Engineer: The site includes a leucine at the very end of the target, a head-tail adaptor protein from Alphaproteobacteria. The binder is an antibody Fv.

Target: MNAFAAGINAIFADPNMARAALHRAGGAGDGAPVRVIFRAPDRIANWNEGRFVTDTIFIDVRVSDVAVLSTGDTFEIDGDLFEVRSDPVRDRERLCWAAEVREL

Starting binder: VH: EVKLQESGGGLVQPGGSMKLSCVASGFTFSDSRMSWVRQSPEKGLEWVAEIRNKKKNYATHYAESVKGKFIISRDDSKSRLYLQMNSLRAEDTGIYYCVLEGLSYLLRHYWGQGTSVTVSS VL: DIQLTQSPAFMAASPGEKVTITCSVSSSVSKSVLHWYQQKSETSPKPWIYGASNLVSGVPVRFSGSGSGTSYSLTISSMEAEDAATYYCQQHDRYPITFGGGTKLEIK

Co-folded model of the target and the binder:
């Protein structure tokens, strides 16, 4: 295991950086336990009155935990369900998926 | 075994108030996502309200038809779900179900037996 | 609001007949939270199919579900007397959560 992969694995094992989740391919079945990085941006993006609201949420998951991540896959985190909205992006090192999700 | 038991229904005059209760057992109620759904011959199944768990700050959502007159609440220490219904009208008549959205709610939605509410003069 | 329109509202089928019930959705929804319920008289609705195509445990394999986006269906490959019930679709994609009007299915 190279030093870059070991660093990624340490981040996903860190309870302050990553959360426990269940991944369901196509949203079906009991789900597989994985660790994810959950990134929820600020819901208010405007300069003075909170006039613009965004609900864009991103989830990162290691390719070693989820070899194929597709639109329609779901993640369950603390009883909440999130669906992959658009084609996930792999990083340049092919170690992680980054996916835009929507809470259902 | 998941059990949901509603109570508190009955006959009420238009403009009146009524509070429904649901006693839950067989699961960790404090982690649950809970809702009320009603059923009438005229409207079929109609989602009424939802309340999230503590991690979601007990956030609530309501159908437009009941917003401002119904209040969903929960008491996690007693494993109870409530629906306070105010300013009742004839169209609020129906069977009211307590619904568990479950931890794996895609697989395991549980419904109580229902309690009957009749709004009639 | 997302409106779910079921078709037909009522049908009867003979034993062994294939039955298809449709749920048309006014705006695209995630199939992961498009659900079907079975309700028999004097009982509460029971979860039947979840995520458009996944059978709830105990549901006979003659049932199936399909669809995505705005068009979903429930199919019984060979009708049995015990399948007589009212079937409802539900979307849990966006508030307000909505149900279809139901399809009452009777045995001939």
């Amino acid at each position: 295991m190279n030093a870059f992969a070991a660093g990624i694995n340490a981040i996903f094992a860190d309870p302050n950086m990553a959360r426990a989740a269940l991944h369901r391919a196509g949203g079906a079945g009991d789900g597989a336990p994985v660790r994810v990085i959950f990134r929820a941006p600020d819901r208010i993006a405007n300069w003075n009155e909170g006039r613009f609201v965004t609900d864009t949420i991103f989830i990162d998951v290691r390719v070693s935990d989820v070899a194929v991540l597709s639109t329609g896959d779901t993640f369950e985190i603390d009883g909440d369900l999130f669906e992959v909205r658009s084609d996930p992006v792999r990083d340049r090192e092919r170690l992680c998926w980054a996916a835009e999700v929507r809470e259902l | 075994e998941v059990k949901l038991q509603e109570s508190g229904g009955g006959l009420v005059q238009p403009g009146g108030s009524m509070k429904l209760s649901c006693v839950a057992s067989g699961f960790t109620f404090s982690d649950s996502r809970m809702s009320w759904v009603r059923q009438s011959p005229e409207k079929g199944l109609e989602w009424v309200a939802e309340i999230r768990n503590k991690k979601k700050n007990y956030a609530t959502h309501y159908a437009e038809s009941v917003k401002g007159k119904f209040i969903i609440s929960r008491d996690d220490s007693k494993s109870r779900l409530y629906l306070q219904m105010n300013s009742l009208r004839a169209e609020d008549t129906g069977i009211y179900y307590c619904v568990l959205e479950g931890l794996s709610y895609l697989l395991r939605h549980y419904w109580g037996q229902g309690t009957s509410v009749t709004v009639s003069s | 609001d997302i409106q779910l329109t079921q078709s037909p509202a009522f049908m009867a089928a003979s034993p062994g007949e294939k039955v298809t019930i449709t749920c048309s959705v006014s705006s695209s929804v995630s199939k992961s939270v498009l659900h079907w319920y079975q309700q028999k008289s004097e009982t509460s609705p029971k979860p039947w199919i979840y995520g458009a195509s996944n059978l709830v445990s105990g549901v006979p394999v003659r049932f199936s579900g399909s669809g995505s986006g705005t068009s979903y269906s429930l199919t019984i490959s060979s009708m049995e007397a015990e399948d007589a019930a009212t079937y409802y679709c539900q979307q849990h994609d966006r508030y307000p959560i909505t149900f279809g009007g139901g399809t009452k299915l009777e045995i001939k």

How is that leucine held?

Analyst: These structures and binding changes are all computed, not observed. Numbering is sequential along each chain; H: and L: mark the heavy and light chains, and unprefixed residues are the target's. L:Ser30 and L:Val33 rest against Leu104, while H:Arg33 hydrogen-bonds to its backbone. Nearby, basic CDR-H2 residues meet Asp78, Asp80 and Glu103.

Engineer: What do H:K55R and H:L103V together do to binding?

Analyst: Predicted binding improves, making this the parent sequence. In CDR-H2, H:Lys55 pairs with Asp78; arginine's broader charged group reaches both the Asp78 backbone and Asp80. In CDR-H3, H:Leu103 grazes Glu76 and Gly79, whereas valine packs against Leu81. Either edit could be responsible.

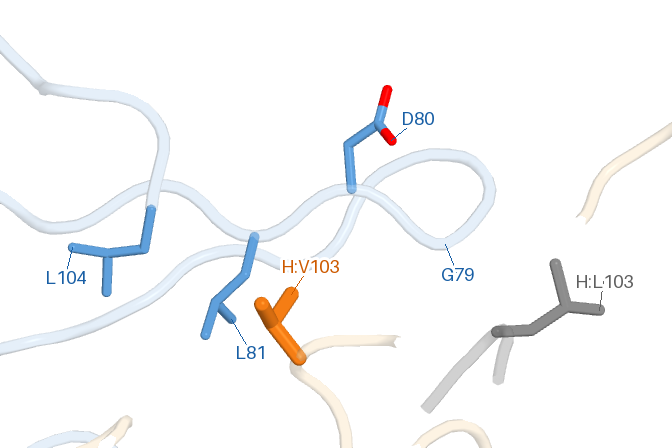
H:L103V near Gly79, Asp80 and Leu81, with the old binder overlaid on the new pose: old side chain gray, new orange, target residues blue. Only one of the repeated predictions is pictured each time, with dashes for its possible hydrogen bonds; the text goes by what most predictions agree on, which may be fewer bonds.

Engineer: Do H:Y105E and L:S32I reduce binding?

Analyst: No, predicted binding holds, and the parent sequence stays. The pose shifts, and isoleucine in CDR-L1 covers Gly27, Gly72, Thr74, Glu83 and Leu104, which serine only brushes. H:Tyr105 has no steady contact; glutamate meets Gly29 but approaches Asp30. Repulsion may offset the added packing.

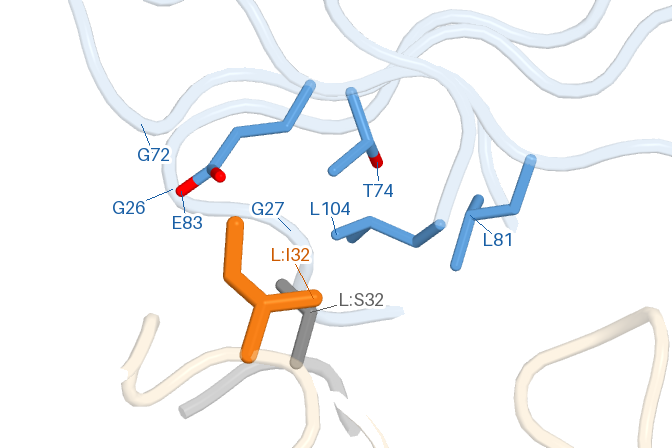
L:S32I among Gly27, Gly72, Thr74, Glu83 and Leu104.

Engineer: With L:S32E, would the complex be more or less stable?

Analyst: Less stable in the model, with no reliable pose. Replacing the lightly touching serine plausibly puts a negative charge too near Glu83.

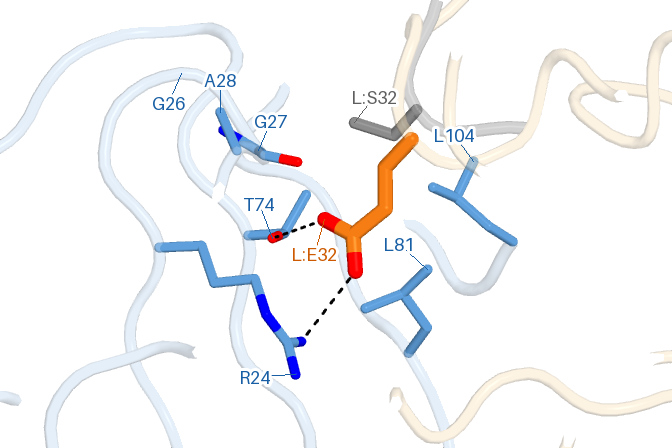
L:S32E with Arg24, Gly27, Thr74 and Leu104.

Engineer: Characterise the effect of H:R33F with H:S104P.

Analyst: Predicted binding suffers, and the placement becomes uncertain. Phenylalanine cannot make the CDR-H1 arginine's hydrogen bond to Leu104. Proline may constrain CDR-H3 where serine skims Arg24 and Glu76. Their effects cannot be separated.

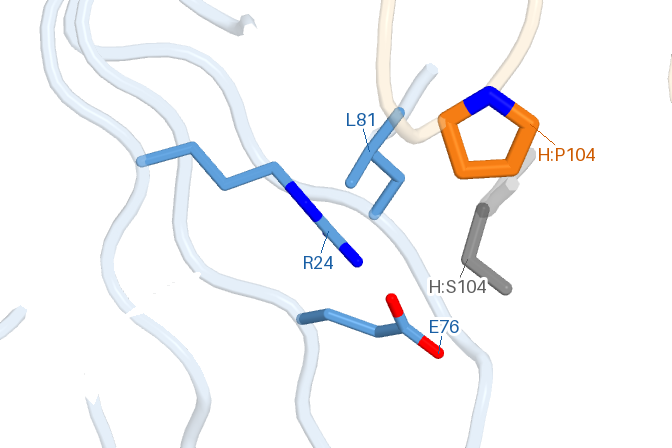
H:S104P near Arg24, Glu76 and Leu81.

Engineer: Do H:R55K and L:V33G weaken binding?

Analyst: Yes, predicted binding falls sharply, without a dependable pose. Lysine keeps the charge but may not span Asp78 and Asp80 as arginine does, and glycine removes the side chain resting on Leu104.

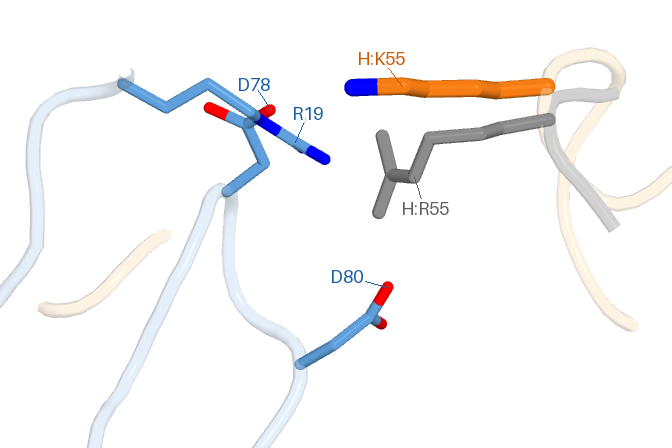
H:R55K near Asp78 and Asp80, with the mutant overlaid on the earlier pose.

Engineer: Would H:R55K with L:V33L make the complex more or less stable?

Analyst: Much less stable, the model suggests, again with no trustworthy pose. Leucine preserves a hydrophobic group for Leu104, but its extra length may fit poorly, and arginine's double contact is also given up.

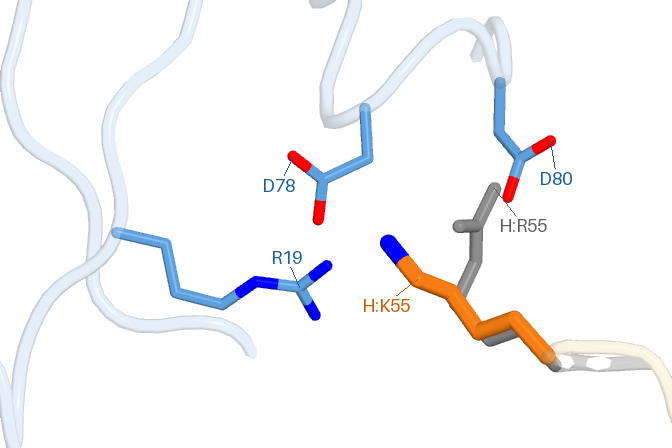
H:R55K near Arg19, Asp78 and Asp80, with the mutant overlaid on the earlier pose.

Engineer: How does L:V33L alone affect binding?

Analyst: Computed binding suffers badly, and the pose is unresolved. This edit is therefore damaging even with H:Arg55 intact. Perhaps this arrangement accommodates valine against Leu104 but nothing longer.

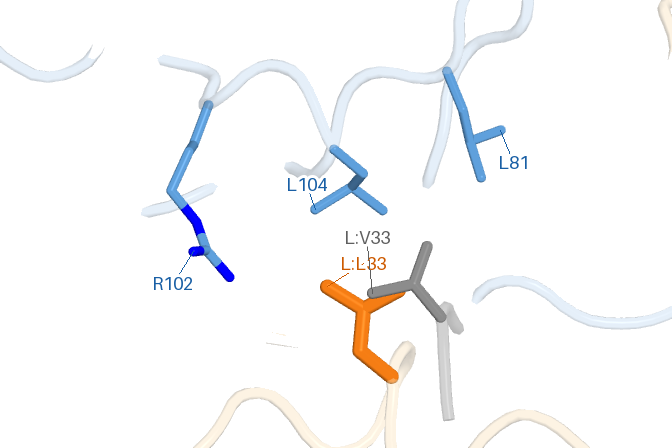
L:V33L near Leu81, Arg102 and Leu104.

Engineer: Does H:G102H with L:V33L reduce binding?

Analyst: No, predicted binding increases, and this becomes the parent sequence. The pose shifts, with L:Leu33 packing on Leu104. H:Tyr105 gains packing and a backbone hydrogen bond at Gly29, and H:Leu106 settles against Leu81. H:Val103 leaves Leu81, and H:Arg52 loses its salt bridge to Glu103.

Histidine is the only difference from the previous mutant, yet like glycine it makes no steady target contact. It may reshape CDR-H3 so that the leucine fits.

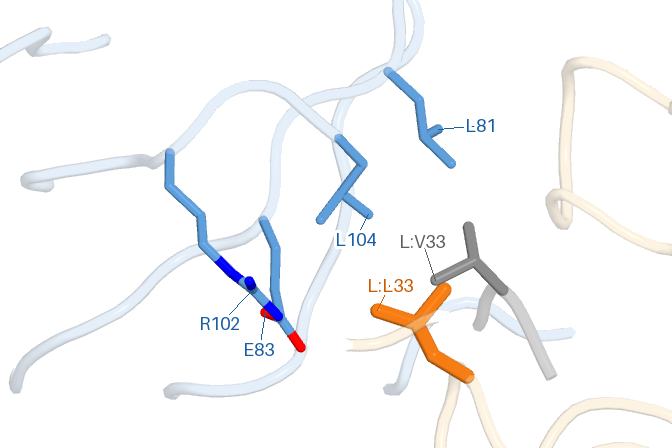
L:V33L with Leu81, Glu83, Arg102 and Leu104.

Engineer: With H:K56S and H:V103L, is the complex more or less stable?

Analyst: Far less stable by prediction, with no convincing pose. Serine cannot replace lysine's salt bridges to Asp80 and Glu103, and leucine may crowd Gly79, where valine now sits. Either could contribute.

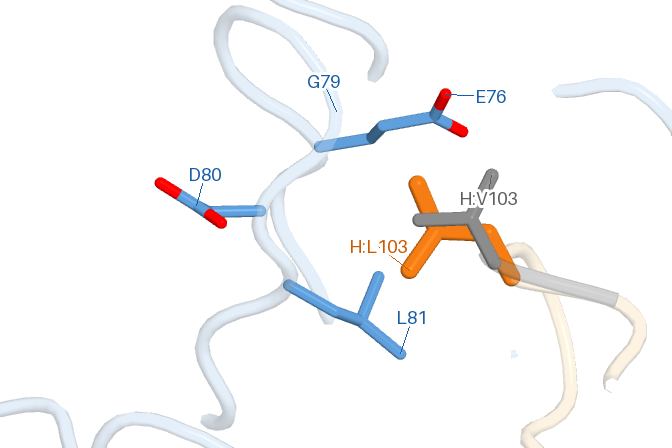
H:V103L near Glu76, Gly79, Asp80 and Leu81.

Engineer: What does L:S32I alone do to binding?

Analyst: Modelled binding improves, and the edit joins the parent sequence. Serine's hydrogen bond to Glu83 gives way to isoleucine packing on Gly72 and Glu83, although H:Tyr105 loses packing on Arg24 and Gly29. Glycine leaves an exposed surface that a larger nonpolar group can cover, which may outweigh those losses.

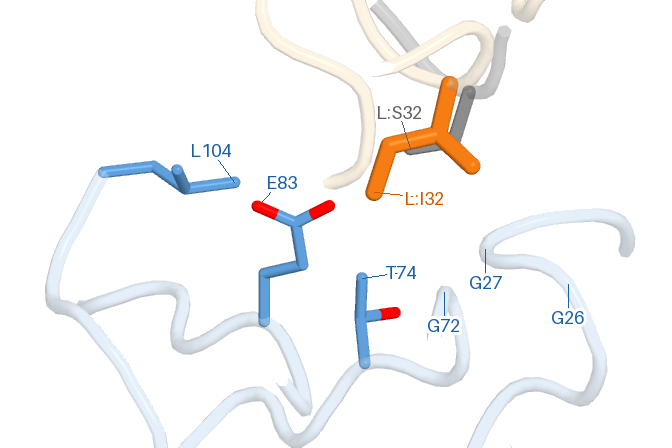
L:S32I with Gly72, Thr74, Glu83 and Leu104.

Engineer: Do H:V103A and H:Y105P reduce binding?

Analyst: Yes, predicted binding drops steeply. Alanine loses valine's contact with Gly79. Proline trades tyrosine's hydrogen bond to Gly29 for a backbone bond to Arg24 and packing on Asp30. H:Leu107 gains Leu81, but H:Ser104 loses Arg24, H:Leu106 loses Leu104 and L:Tyr50 loses Ala28, suggesting a broadly disturbed fit.

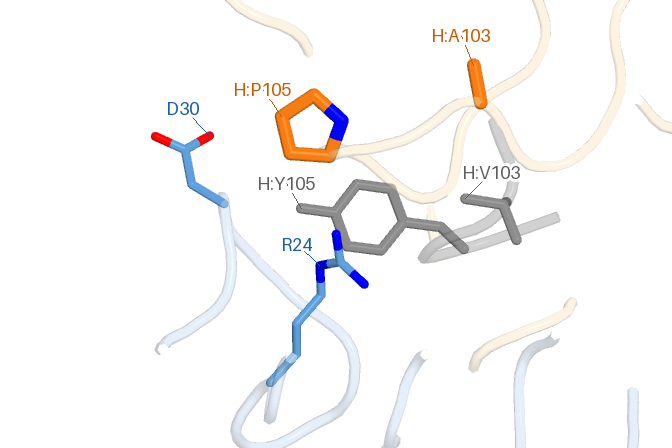
H:Y105P and H:V103A with Arg24 and Asp30, the old binder overlaid on the new pose.

Engineer: Would H:S104D with L:Y50F leave the complex more or less stable?

Analyst: Much less stable, as computed. H:Ser104 hydrogen-bonds to both Arg24 and Glu76; aspartate instead sets like charge beside Glu76. At the framework position, phenylalanine loses tyrosine's hydrogen bond to the Gly29 backbone and most of its Ala28 contact. L:Asp93 also nears Glu83, so repulsion and lost bonds probably combine.

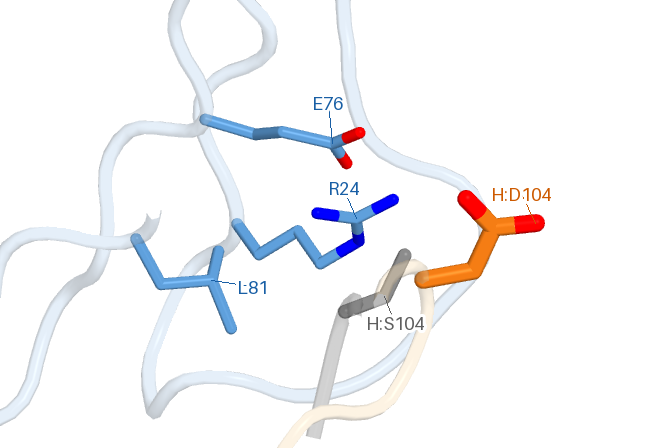
H:S104D near Arg24, Glu76 and Leu81.

Engineer: Characterise the effect of H:Y105E with L:I32V.

Analyst: Predicted binding suffers greatly. Glutamate gives up tyrosine's Gly29 bond, touching Leu22 and bonding through its backbone to Glu76. Valine keeps Gly72 and Glu83 and adds Thr74. H:His102 gains Gly79 and Leu81, and L:Asn54 gains Ala28, but H:Val103, H:Ser104 and H:Leu106 lose Gly79, Arg24 and Leu104, respectively. The rearranged CDR-H3 may be the larger problem.

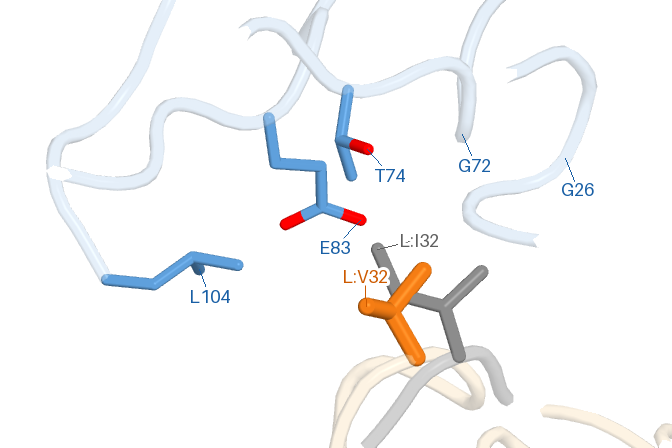
L:I32V with Gly72, Thr74, Glu83 and Leu104.

Engineer: Do H:S104Q and L:I32V weaken binding?

Analyst: Yes, markedly in the model. Glutamine lies against Arg24 without serine's hydrogen bonds, perhaps being too long to make them. Valine only grazes the Gly72 and Glu83 surface that isoleucine covers, and L:Tyr50 slips off Ala28.

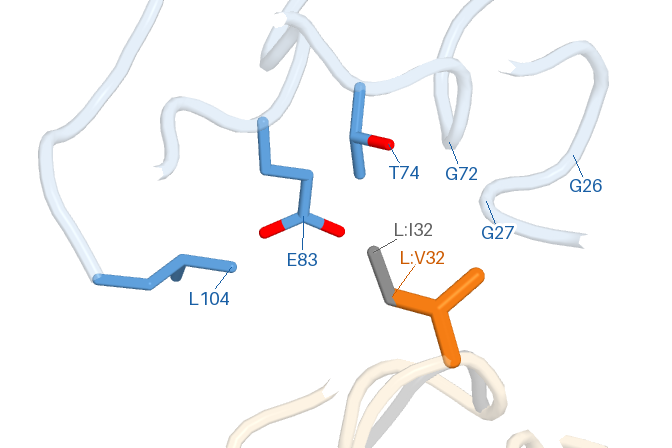
L:I32V near Gly26, Gly27, Gly72 and Glu83.

Engineer: With H:S104G and L:S30T, would stability rise or fall?

Analyst: Predicted stability falls a long way. Threonine keeps serine's bond to Glu83, and L:Ile32 gains Leu104. Glycine, however, loses the bonds to Arg24 and Glu76, while neighbouring CDR-H3 contacts with Gly79, Gly29 and Leu104 disappear. That points toward the glycine without isolating it.

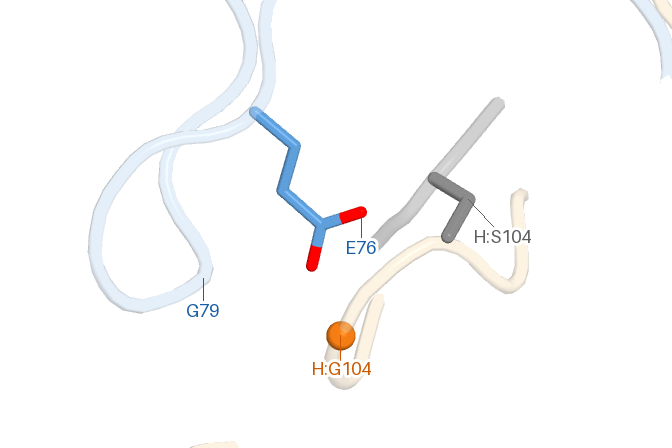
H:S104G near Glu76 and Gly79, with the old binder overlaid on the new pose.

Engineer: Which design comes out best overall?

Analyst: The one carrying H:K55R, H:G102H, H:L103V, L:S32I and L:V33L. Its predicted binding is far better than the starting binder's, with moderate confidence in the interface.

Final binder: VH: EVKLQESGGGLVQPGGSMKLSCVASGFTFSDSRMSWVRQSPEKGLEWVAEIRNKRKNYATHYAESVKGKFIISRDDSKSRLYLQMNSLRAEDTGIYYCVLEHVSYLLRHYWGQGTSVTVSS VL: DIQLTQSPAFMAASPGEKVTITCSVSSSVSKILLHWYQQKSETSPKPWIYGASNLVSGVPVRFSGSGSGTSYSLTISSMEAEDAATYYCQQHDRYPITFGGGTKLEIK

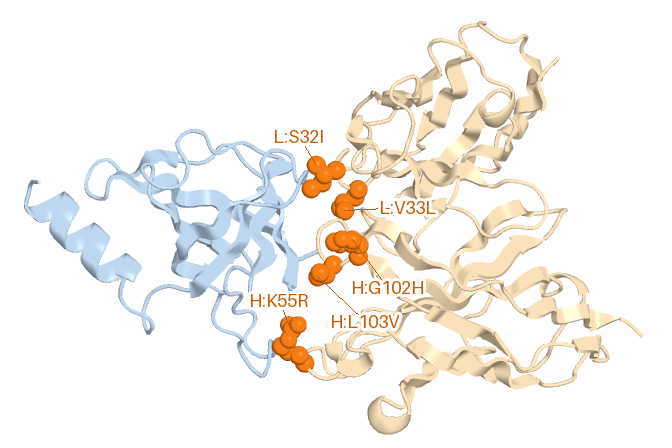
The final complex, with target pale blue, binder pale orange and side chains differing from the start as orange spheres.

Engineer: What does this target want from a binder?

Analyst: The predictions favor positive charge at H:Arg55 and H:Lys56 for Asp80 and Glu103, with L:Asp93 opposite Arg102. They favor nonpolar cover: H:Leu106 and L:Leu33 around Leu81 and Leu104, H:Val103 on Gly79, and L:Ile32 on Gly72 and Glu83. Leucine at L:33 is favored only alongside H:His102.

Hydrogen bonds complete the modelled interface: the small H:Ser104 to Arg24 and Glu76, L:Ser30 to Glu83, H:Tyr105 and L:Tyr50 to the Gly29 backbone, and H:Arg33 to the Leu104 backbone.

The predictions argue against acidic side chains near Glu76 or Glu83, removing the CDR-H2 charges, and replacing H:Ser104 or introducing proline into CDR-H3. Most of those warnings rest on paired edits, so individual blame remains uncertain.